# A nanobody against HypA, mutation by mutation

The surface this nanobody covers on HypA, a hydrogenase maturation factor from Methylococcaceae, has two parts. In one, a helix lies beside a strand, offering hydrophobic side chains and exposed backbone. In the other, strands and loops present aromatic rings among polar and charged residues. All structures and binding outcomes here are computed predictions, not measurements.

Target sequence: MHELSLCQGILDTLETESRKQNFHRVRSVQLEIGALSGVDEEALRFGWEAVSPATLAAGSVLDIVRIPGSAWCFDCQDTVQVEQYYDPCPRCQGHKLQVNGGEQLKIKQLEVE

Starting binder: QVQLVESGGGLVQPGGSLRLSCVDSRSTFSINHANWYRQAPGKERELVAALSSDGRANYADSVKGRFTISRDNAKNTVYLQMRDLKPEDTAVYYCNLDLRGDFLPDPWGQGTQVTVSS

Folding the sequences together gives this model.
């Protein structure tokens, strides 16, 4: 249950941030979900509905922005889009790539009280 | 909230060496990927060295054989060992760490200046 564990991790992060920034309720959470993260958006939304009741995030809106996978190509000296971890560079077909985006789920923005 | 600190830059003569360090002094997250970028005046930021989670390192052709990226997991620190420095290596160097399990965005640090002059 990968997405449920992610939801719990997000809630833990929100609890920590609430104490640091002195807020008590979360109205919305904007998340960036990377294409390379392996995160299923529908499963994540389902998990959020399951874990958020009776927390500071109860009734919160989950706003999801999808981020494409990206990698720096050392041969092209530019960032290219990638769909999978070991894809060759779509411009030069080389494999000297360092993934630099779209790997993880991140909290982009919060609306709080 | 800035947690990422680059250090080790300075003024050096051509052929010299410097070791840059990058540490997140307040983070308990483990490093997944580590990258060193540089940006010279009037130029776009470029990735010069990268260390992936499996330990594989990649380098820009311009620094290959002269720069070595490494990490010390016990100190949560990433290094860039630079040897045989050239004037064209003059730039502000920025570290970028991808931390496993950190849901908060990481800002760019202020970087560390490397100046190679004859």
């Amino acid at each position: 249950m990968h997405e449920l564990s992610l939801c719990q991790g997000i809630l833990d992060t929100l609890e920590t941030e609430s104490r640091k920034q002195n807020f008590h309720r979360v109205r919305s959470v904007q998340l960036e979900i990377g294409a390379l993260s392996g995160v299923d958006e529908e499963a994540l939304r389902f998990g959020w509905e399951a874990v958020s009741p009776a927390t500071l995030a109860a009734g919160s809106v989950l706003d999801i922005v999808r981020i494409p996978g990206s990698a720096w190509c050392f041969d092209c000296q530019d960032t290219v889009q990638v769909e999978q971890y070991y894809d060759p560079c779509p411009r030069c077909q080389g494999h000297k790539l360092q993934v630099n985006g779209g790997e993880q789920l991140k909290i982009k923005q919060l609306e709080v009280e | 909230q800035v947690q990422l600190v680059e250090s080790g830059g300075g003024l050096v003569q051509p052929g010299g060496s410097l070791r840059l360090s990058c540490v997140d002094s307040r983070s308990t997250f483990s490093i997944n990927h580590a990258n060193w970028y540089r940006q010279a005046p009037g130029k776009e930021r470029e990735l010069v060295a990268a260390l992936s989670s499996d330990g594989r390192a990649n380098y820009a052709d311009s620094v290959k054989g002269r720069f070595t990226i490494s990490r010390d997991n016990a100190k949560n620190t990433v290094y860039l060992q630079m040897r045989d420095l050239k004037p064209e290596d003059t730039a502000v160097y920025y570290c970028n760490l991808d931390l496993r399990g950190d849901f908060l965005p990481d800002p760019w640090g202020q970087g560390t200046q490397v100046t190679v002059s004859s």

Numbering is sequential along each chain and follows no antibody scheme.

In the starting model, binder F103 in CDR3 nestles among target L6, G9, I10, L105 and I107, while binder L104 rests on target T13 and E17. Binder L47, A50 and N58 cover the patch formed by target W72, F74 and Q98. Each candidate is made from, and compared with, the best design so far, called the parent.

## A50D + Y59M

Provided A50D + Y59M is present, the binder's hold on the target is predicted to loosen greatly. In the parent's CDR2, A50 sits against target Q98 and Y59 grazes target F74. The candidate cannot be placed reliably, so its contacts are unknown. Burying a charge where a methyl group sat is a plausible cost, but the two mutations are not separated.

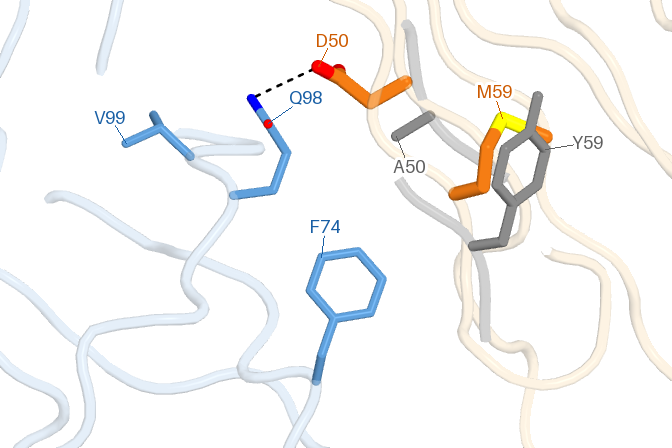
Binder A50D + Y59M near target F74, Q98 and V99, with old side chains gray, new ones orange and target residues blue. Throughout, dashed lines are the polar contacts of just the one model drawn; some don't hold up in repeat predictions, and the text doesn't count them.

## A50Y + G101S

Given A50Y + G101S, the candidate is expected to fall far short of the parent in binding. Again no dependable bound arrangement emerges. Tyrosine may be too bulky for alanine's place against target Q98. Binder G101 only brushes target Q104, though replacing a glycine could also restrict the shape of CDR3.

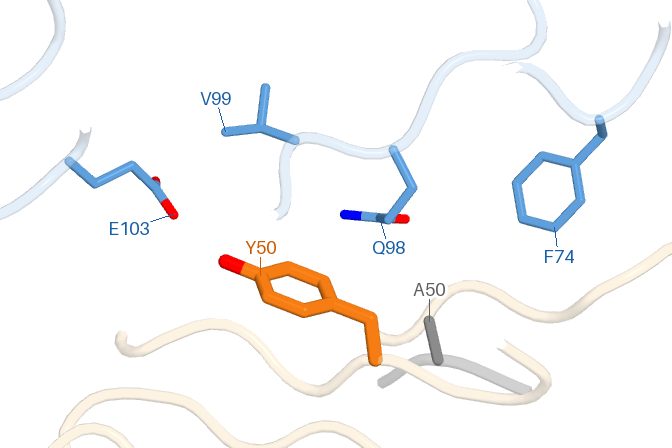
Binder A50Y with target F74, Q98, V99 and E103.

## A50S + Y59R

Versus the parent, A50S + Y59R binds worse in the model. Binder residue 50 leaves target Q98 for a faint contact with N100, and binder residue 59 now skims target W72 and Q77 instead of F74. The whole nanobody shifts: its L47 loses target F74 and Q98, while its N58 and D61 gain packing. The exchange appears unfavorable, and either mutation could drive it.

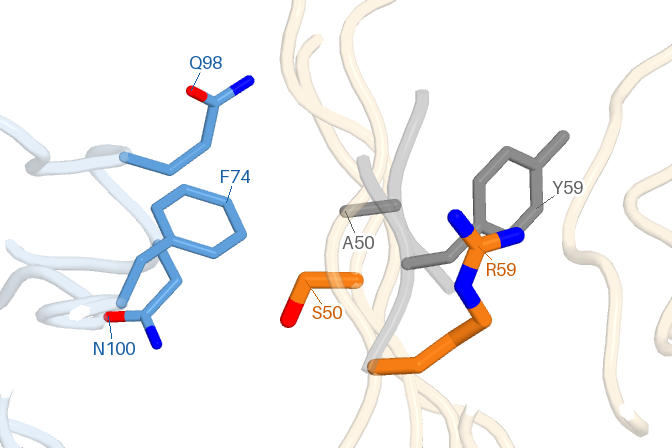
Binder A50S + Y59R with target F74, Q98 and N100.

## H33R

With H33R, the nanobody ends up with better predicted binding. Histidine at this CDR1 position hydrogen-bonds to target E103. Arginine forms a salt bridge with that glutamate, lies against it and target V99, and hydrogen-bonds to the V99 backbone. Its longer reach and dependable positive charge probably suit this acidic spot. Elsewhere, binder Y37 and N58 gain hydrogen bonds to target N100 and Q98, respectively. This candidate becomes the parent.

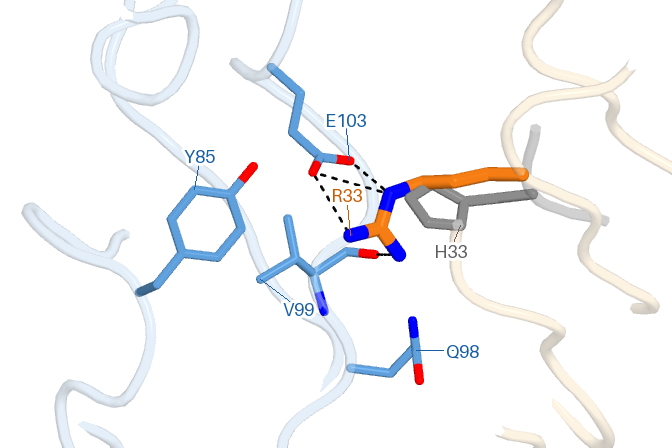
Binder H33R with target Y85, Q98, V99 and E103.

## R56S + L104F

For the R56S + L104F candidate, we'd expect binding to be on par with the parent's. Binder residue 56 in CDR2 makes no lasting contact in either form. Binder F104 keeps leucine's packing against target T13 and E17 and its backbone hydrogen bond to target K106, and also reaches target I107. The site seems to accept a larger hydrophobic group, but neither mutation is kept.

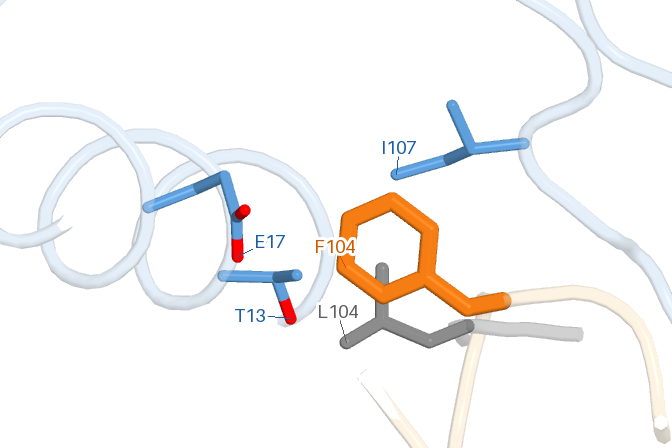
Binder L104F with target T13, E17 and I107.

## D98N + D102Y

Provided D98N + D102Y is present, the binder's modelled hold tightens. In the parent's CDR3, D98 only grazes target Q104 and K106, whereas the new N98 hydrogen-bonds to Q104. Binder residue 102 keeps its backbone bond to target K106. Elsewhere, binder A34 and N35 gain hydrogen bonds to target Q98 and binder Q1 meets target K20, while some framework contacts lapse.

Removing negative charge near target E103 may help, although neither mutation can be credited alone. Both join H33R in the new parent.

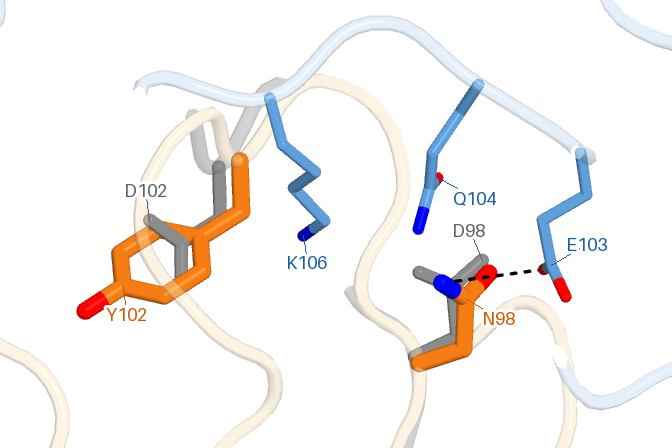
Binder D98N + D102Y with target E103, Q104 and K106.

## N98F

Given N98F, the candidate is expected to bind far more weakly than the parent. Binder N98 hydrogen-bonds to target Q104, which a phenylalanine side chain cannot do. No trustworthy placement results, so it is only an inference that a large nonpolar ring fits this polar site poorly.

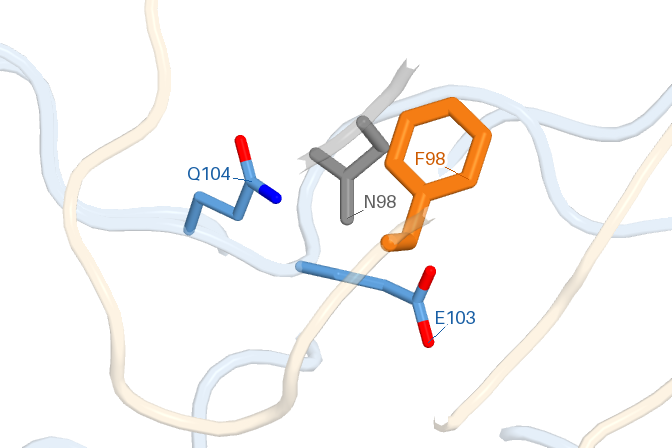
Binder N98F with target E103 and Q104.

## L104D

Versus the parent, L104D is predicted to bind far worse. Leucine rests on target T13 and E17 and bonds through its backbone to target K106, but aspartate holds no stable contact. The nanobody moves, gaining contacts with target Y86 while its N98 and Y102 lose their hydrogen bonds. Lost hydrophobic packing and repulsion from target E17 are both likely contributors.

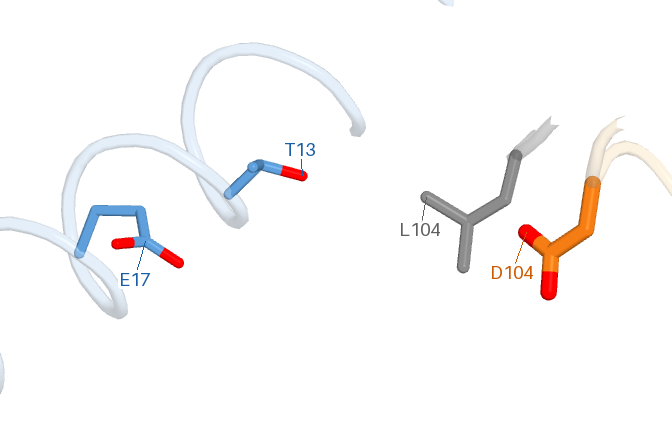
Binder L104D with target T13 and E17.

## L99V + L104R

As for L99V + L104R, the binder ends up with far worse computed binding. In the parent, L99 just brushes target Q104 and L104 lies on the target helix; the candidate has no reliable pose. Arginine might look like a partner for target E17, yet nothing here supports that pairing. Losing leucine's nonpolar surface at 104 is a reasonable explanation, though L99V may contribute.

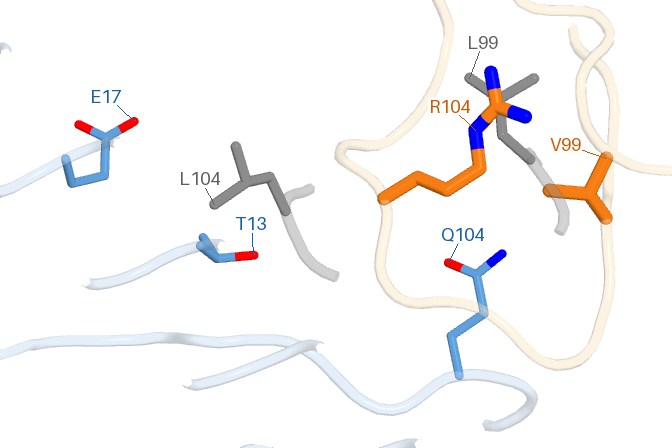
Binder L99V + L104R with target T13, E17 and Q104.

## Y59F + L99Y

For Y59F + L99Y, we'd expect binding about level with the parent's. Binder residue 59 still grazes target F74 without its hydroxyl. Binder Y99 turns a faint contact with target Q104 into a backbone hydrogen bond, while binder Q1 loses target K20. Both mutated side chains seem peripheral, which may explain the tolerance. The parent stays.

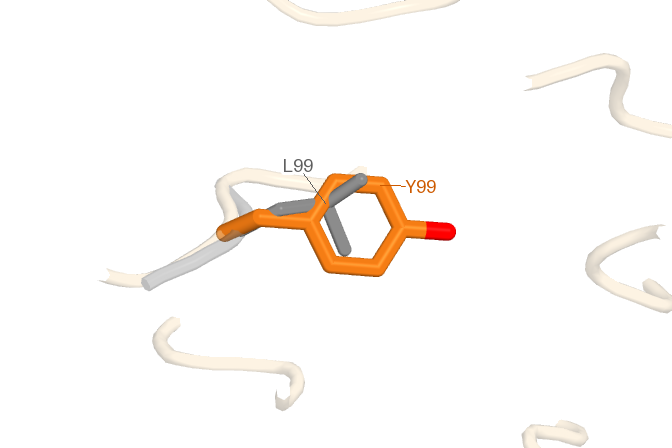
Binder L99Y, with no target residue close enough to be drawn.

## Y59L + D106W

With Y59L + D106W in place, the binder's hold is predicted to loosen sharply. Binder L59 touches target F74 as lightly as tyrosine does. In CDR3, however, D106 forms a salt bridge with target K106, and tryptophan replaces it with no steady contact. The lost charge pair is the likelier cause, although D106W is not tested alone.

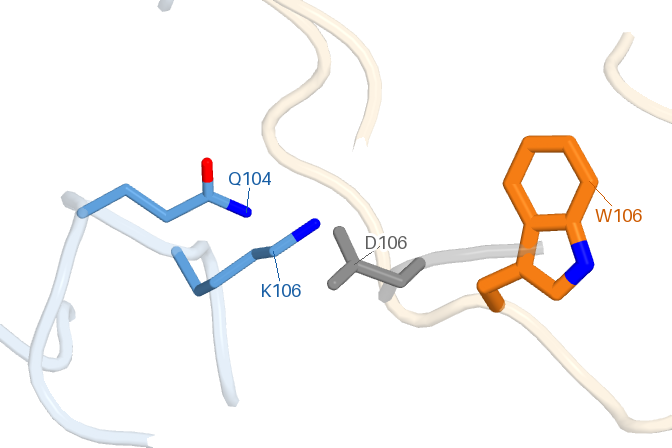
Binder D106W with target Q104 and K106.

## N58L + L104D

Given N58L + L104D, the candidate is expected to fall short of the parent in binding. Binder L58 lies against target F74 and K96, just as asparagine does. Binder D104 again loses the target helix, the nanobody shifts, and its N98 and Y102 lose their hydrogen bonds. The setback is smaller than with L104D alone, so N58L may compensate partly, though its unchanged partners do not show how.

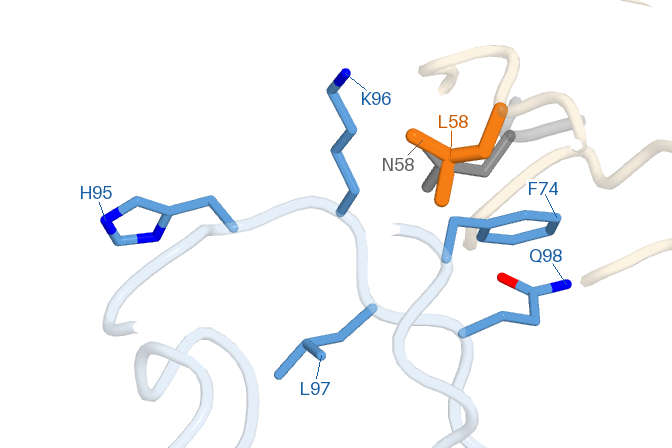
Binder N58L with target F74, H95, K96, L97 and Q98.

## A50S

Versus the parent, A50S on its own is modelled to bind worse. Both alanine and serine sit against target F74 and Q98, so the contacts do not explain the loss. Perhaps the hydroxyl gives up water without finding a partner. A snug site favoring a small nonpolar group would also fit the candidates carrying aspartate or tyrosine here.

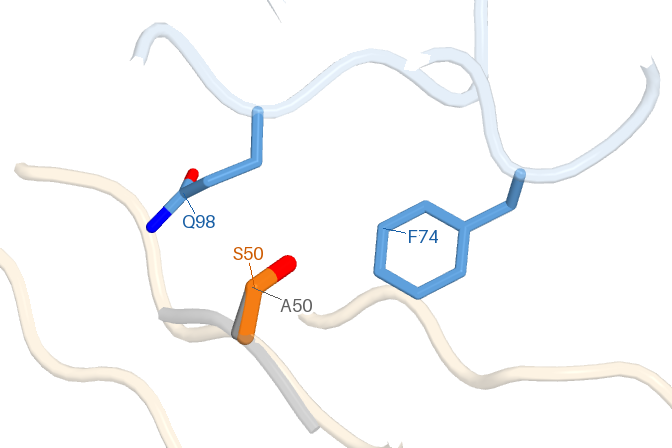
Binder A50S with target F74 and Q98.

## N98E

As for N98E, predicted binding ends up worse. Glutamate keeps the hydrogen bond to target Q104 and adds packing against it, but brings a negative charge close to target E103. Repulsion probably outweighs the added contact, in line with the earlier gain when binder D98 is replaced alongside D102.

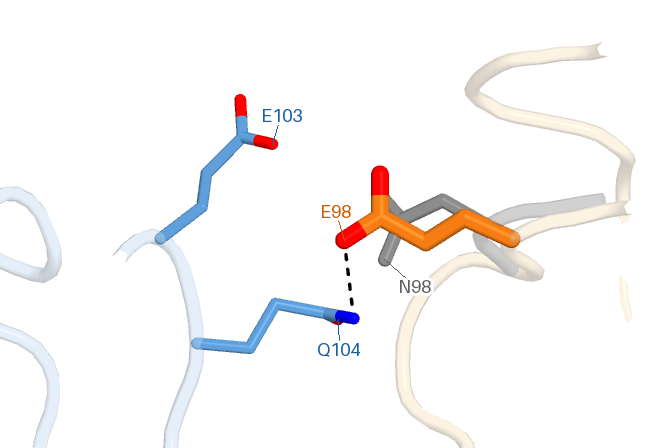
Binder N98E with target E103 and Q104.

## L104P

For the L104P candidate, we'd expect binding to be much weaker than the parent's. Proline gives up the packing on target T13 and E17 and the backbone bond to target K106, and merely skims target Q104. The nanobody shifts, and its N98 and Y102 lose their bonds too. Proline lacks a backbone NH and restricts the chain, so it may distort this stretch of CDR3.

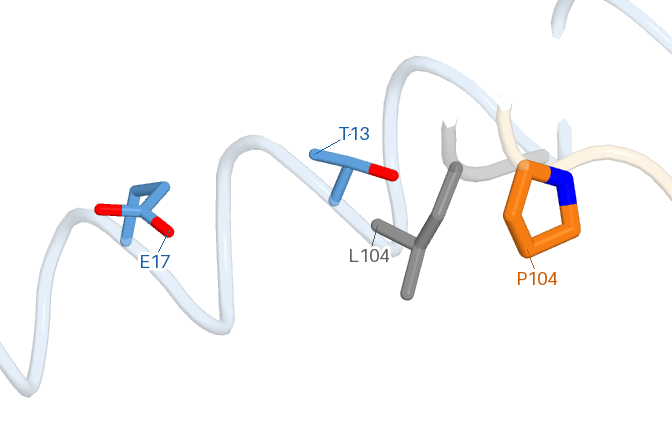
Binder L104P with target T13 and E17.

## A34V

Provided A34V is present, the binder's predicted hold stays about the same. This CDR1 residue hydrogen-bonds to target Q98 through its backbone, which valine does just as alanine does. The larger side chain adds no contact, and the mutation is not kept.

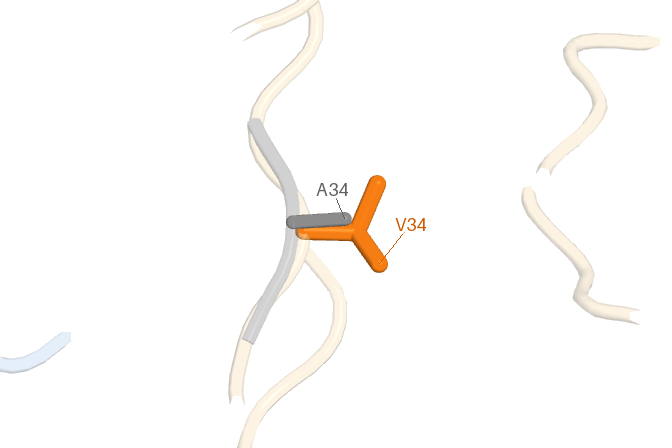
Binder A34V, with no target residue near enough to be drawn.

## The resulting design

The best design carries H33R + D98N + D102Y. It is predicted to bind far better than the starting nanobody, with moderate confidence in the modelled interface.

Final binder: QVQLVESGGGLVQPGGSLRLSCVDSRSTFSINRANWYRQAPGKERELVAALSSDGRANYADSVKGRFTISRDNAKNTVYLQMRDLKPEDTAVYYCNLNLRGYFLPDPWGQGTQVTVSS

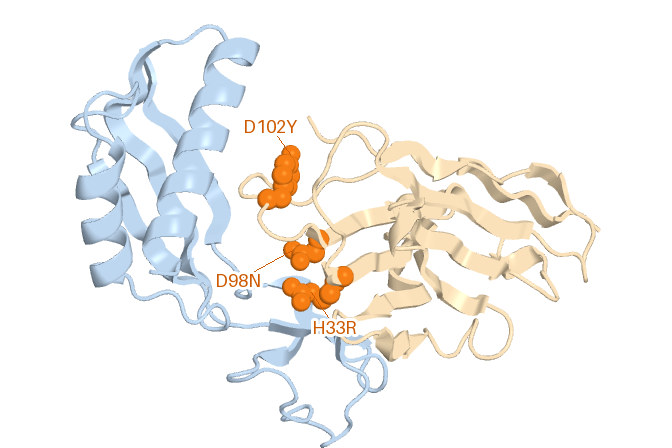
The whole final complex, with the target pale blue, the binder pale orange and side chains that differ from the start as orange spheres.

## What HypA wants from a binder

At the target's helix and neighboring strand, the predictions favor hydrophobic CDR3 residues. Binder F103 fills the patch around target L6, I10 and I107, although it is never mutated, so its importance is inferred from contacts. Binder position 104 suits leucine and appears to accept phenylalanine. The binder backbone from 102 to 104 should remain able to hydrogen-bond with target K106 and I107.

Around target E103 and Q104, the models favor a positive arginine at binder 33 and a neutral, polar asparagine at binder 98, the latter adopted together with Y102. Charge preference is local, since acidic binder D106 appears worth keeping opposite target K106. Against target F74 and Q98, binder 50 does best as a small, nonpolar alanine, with binder L47 and N58 packing nearby.

The predictions argue against charge or proline at binder 104, an acid or bulky ring at 98, polar or large side chains at 50, and giving up the salt bridge at 106.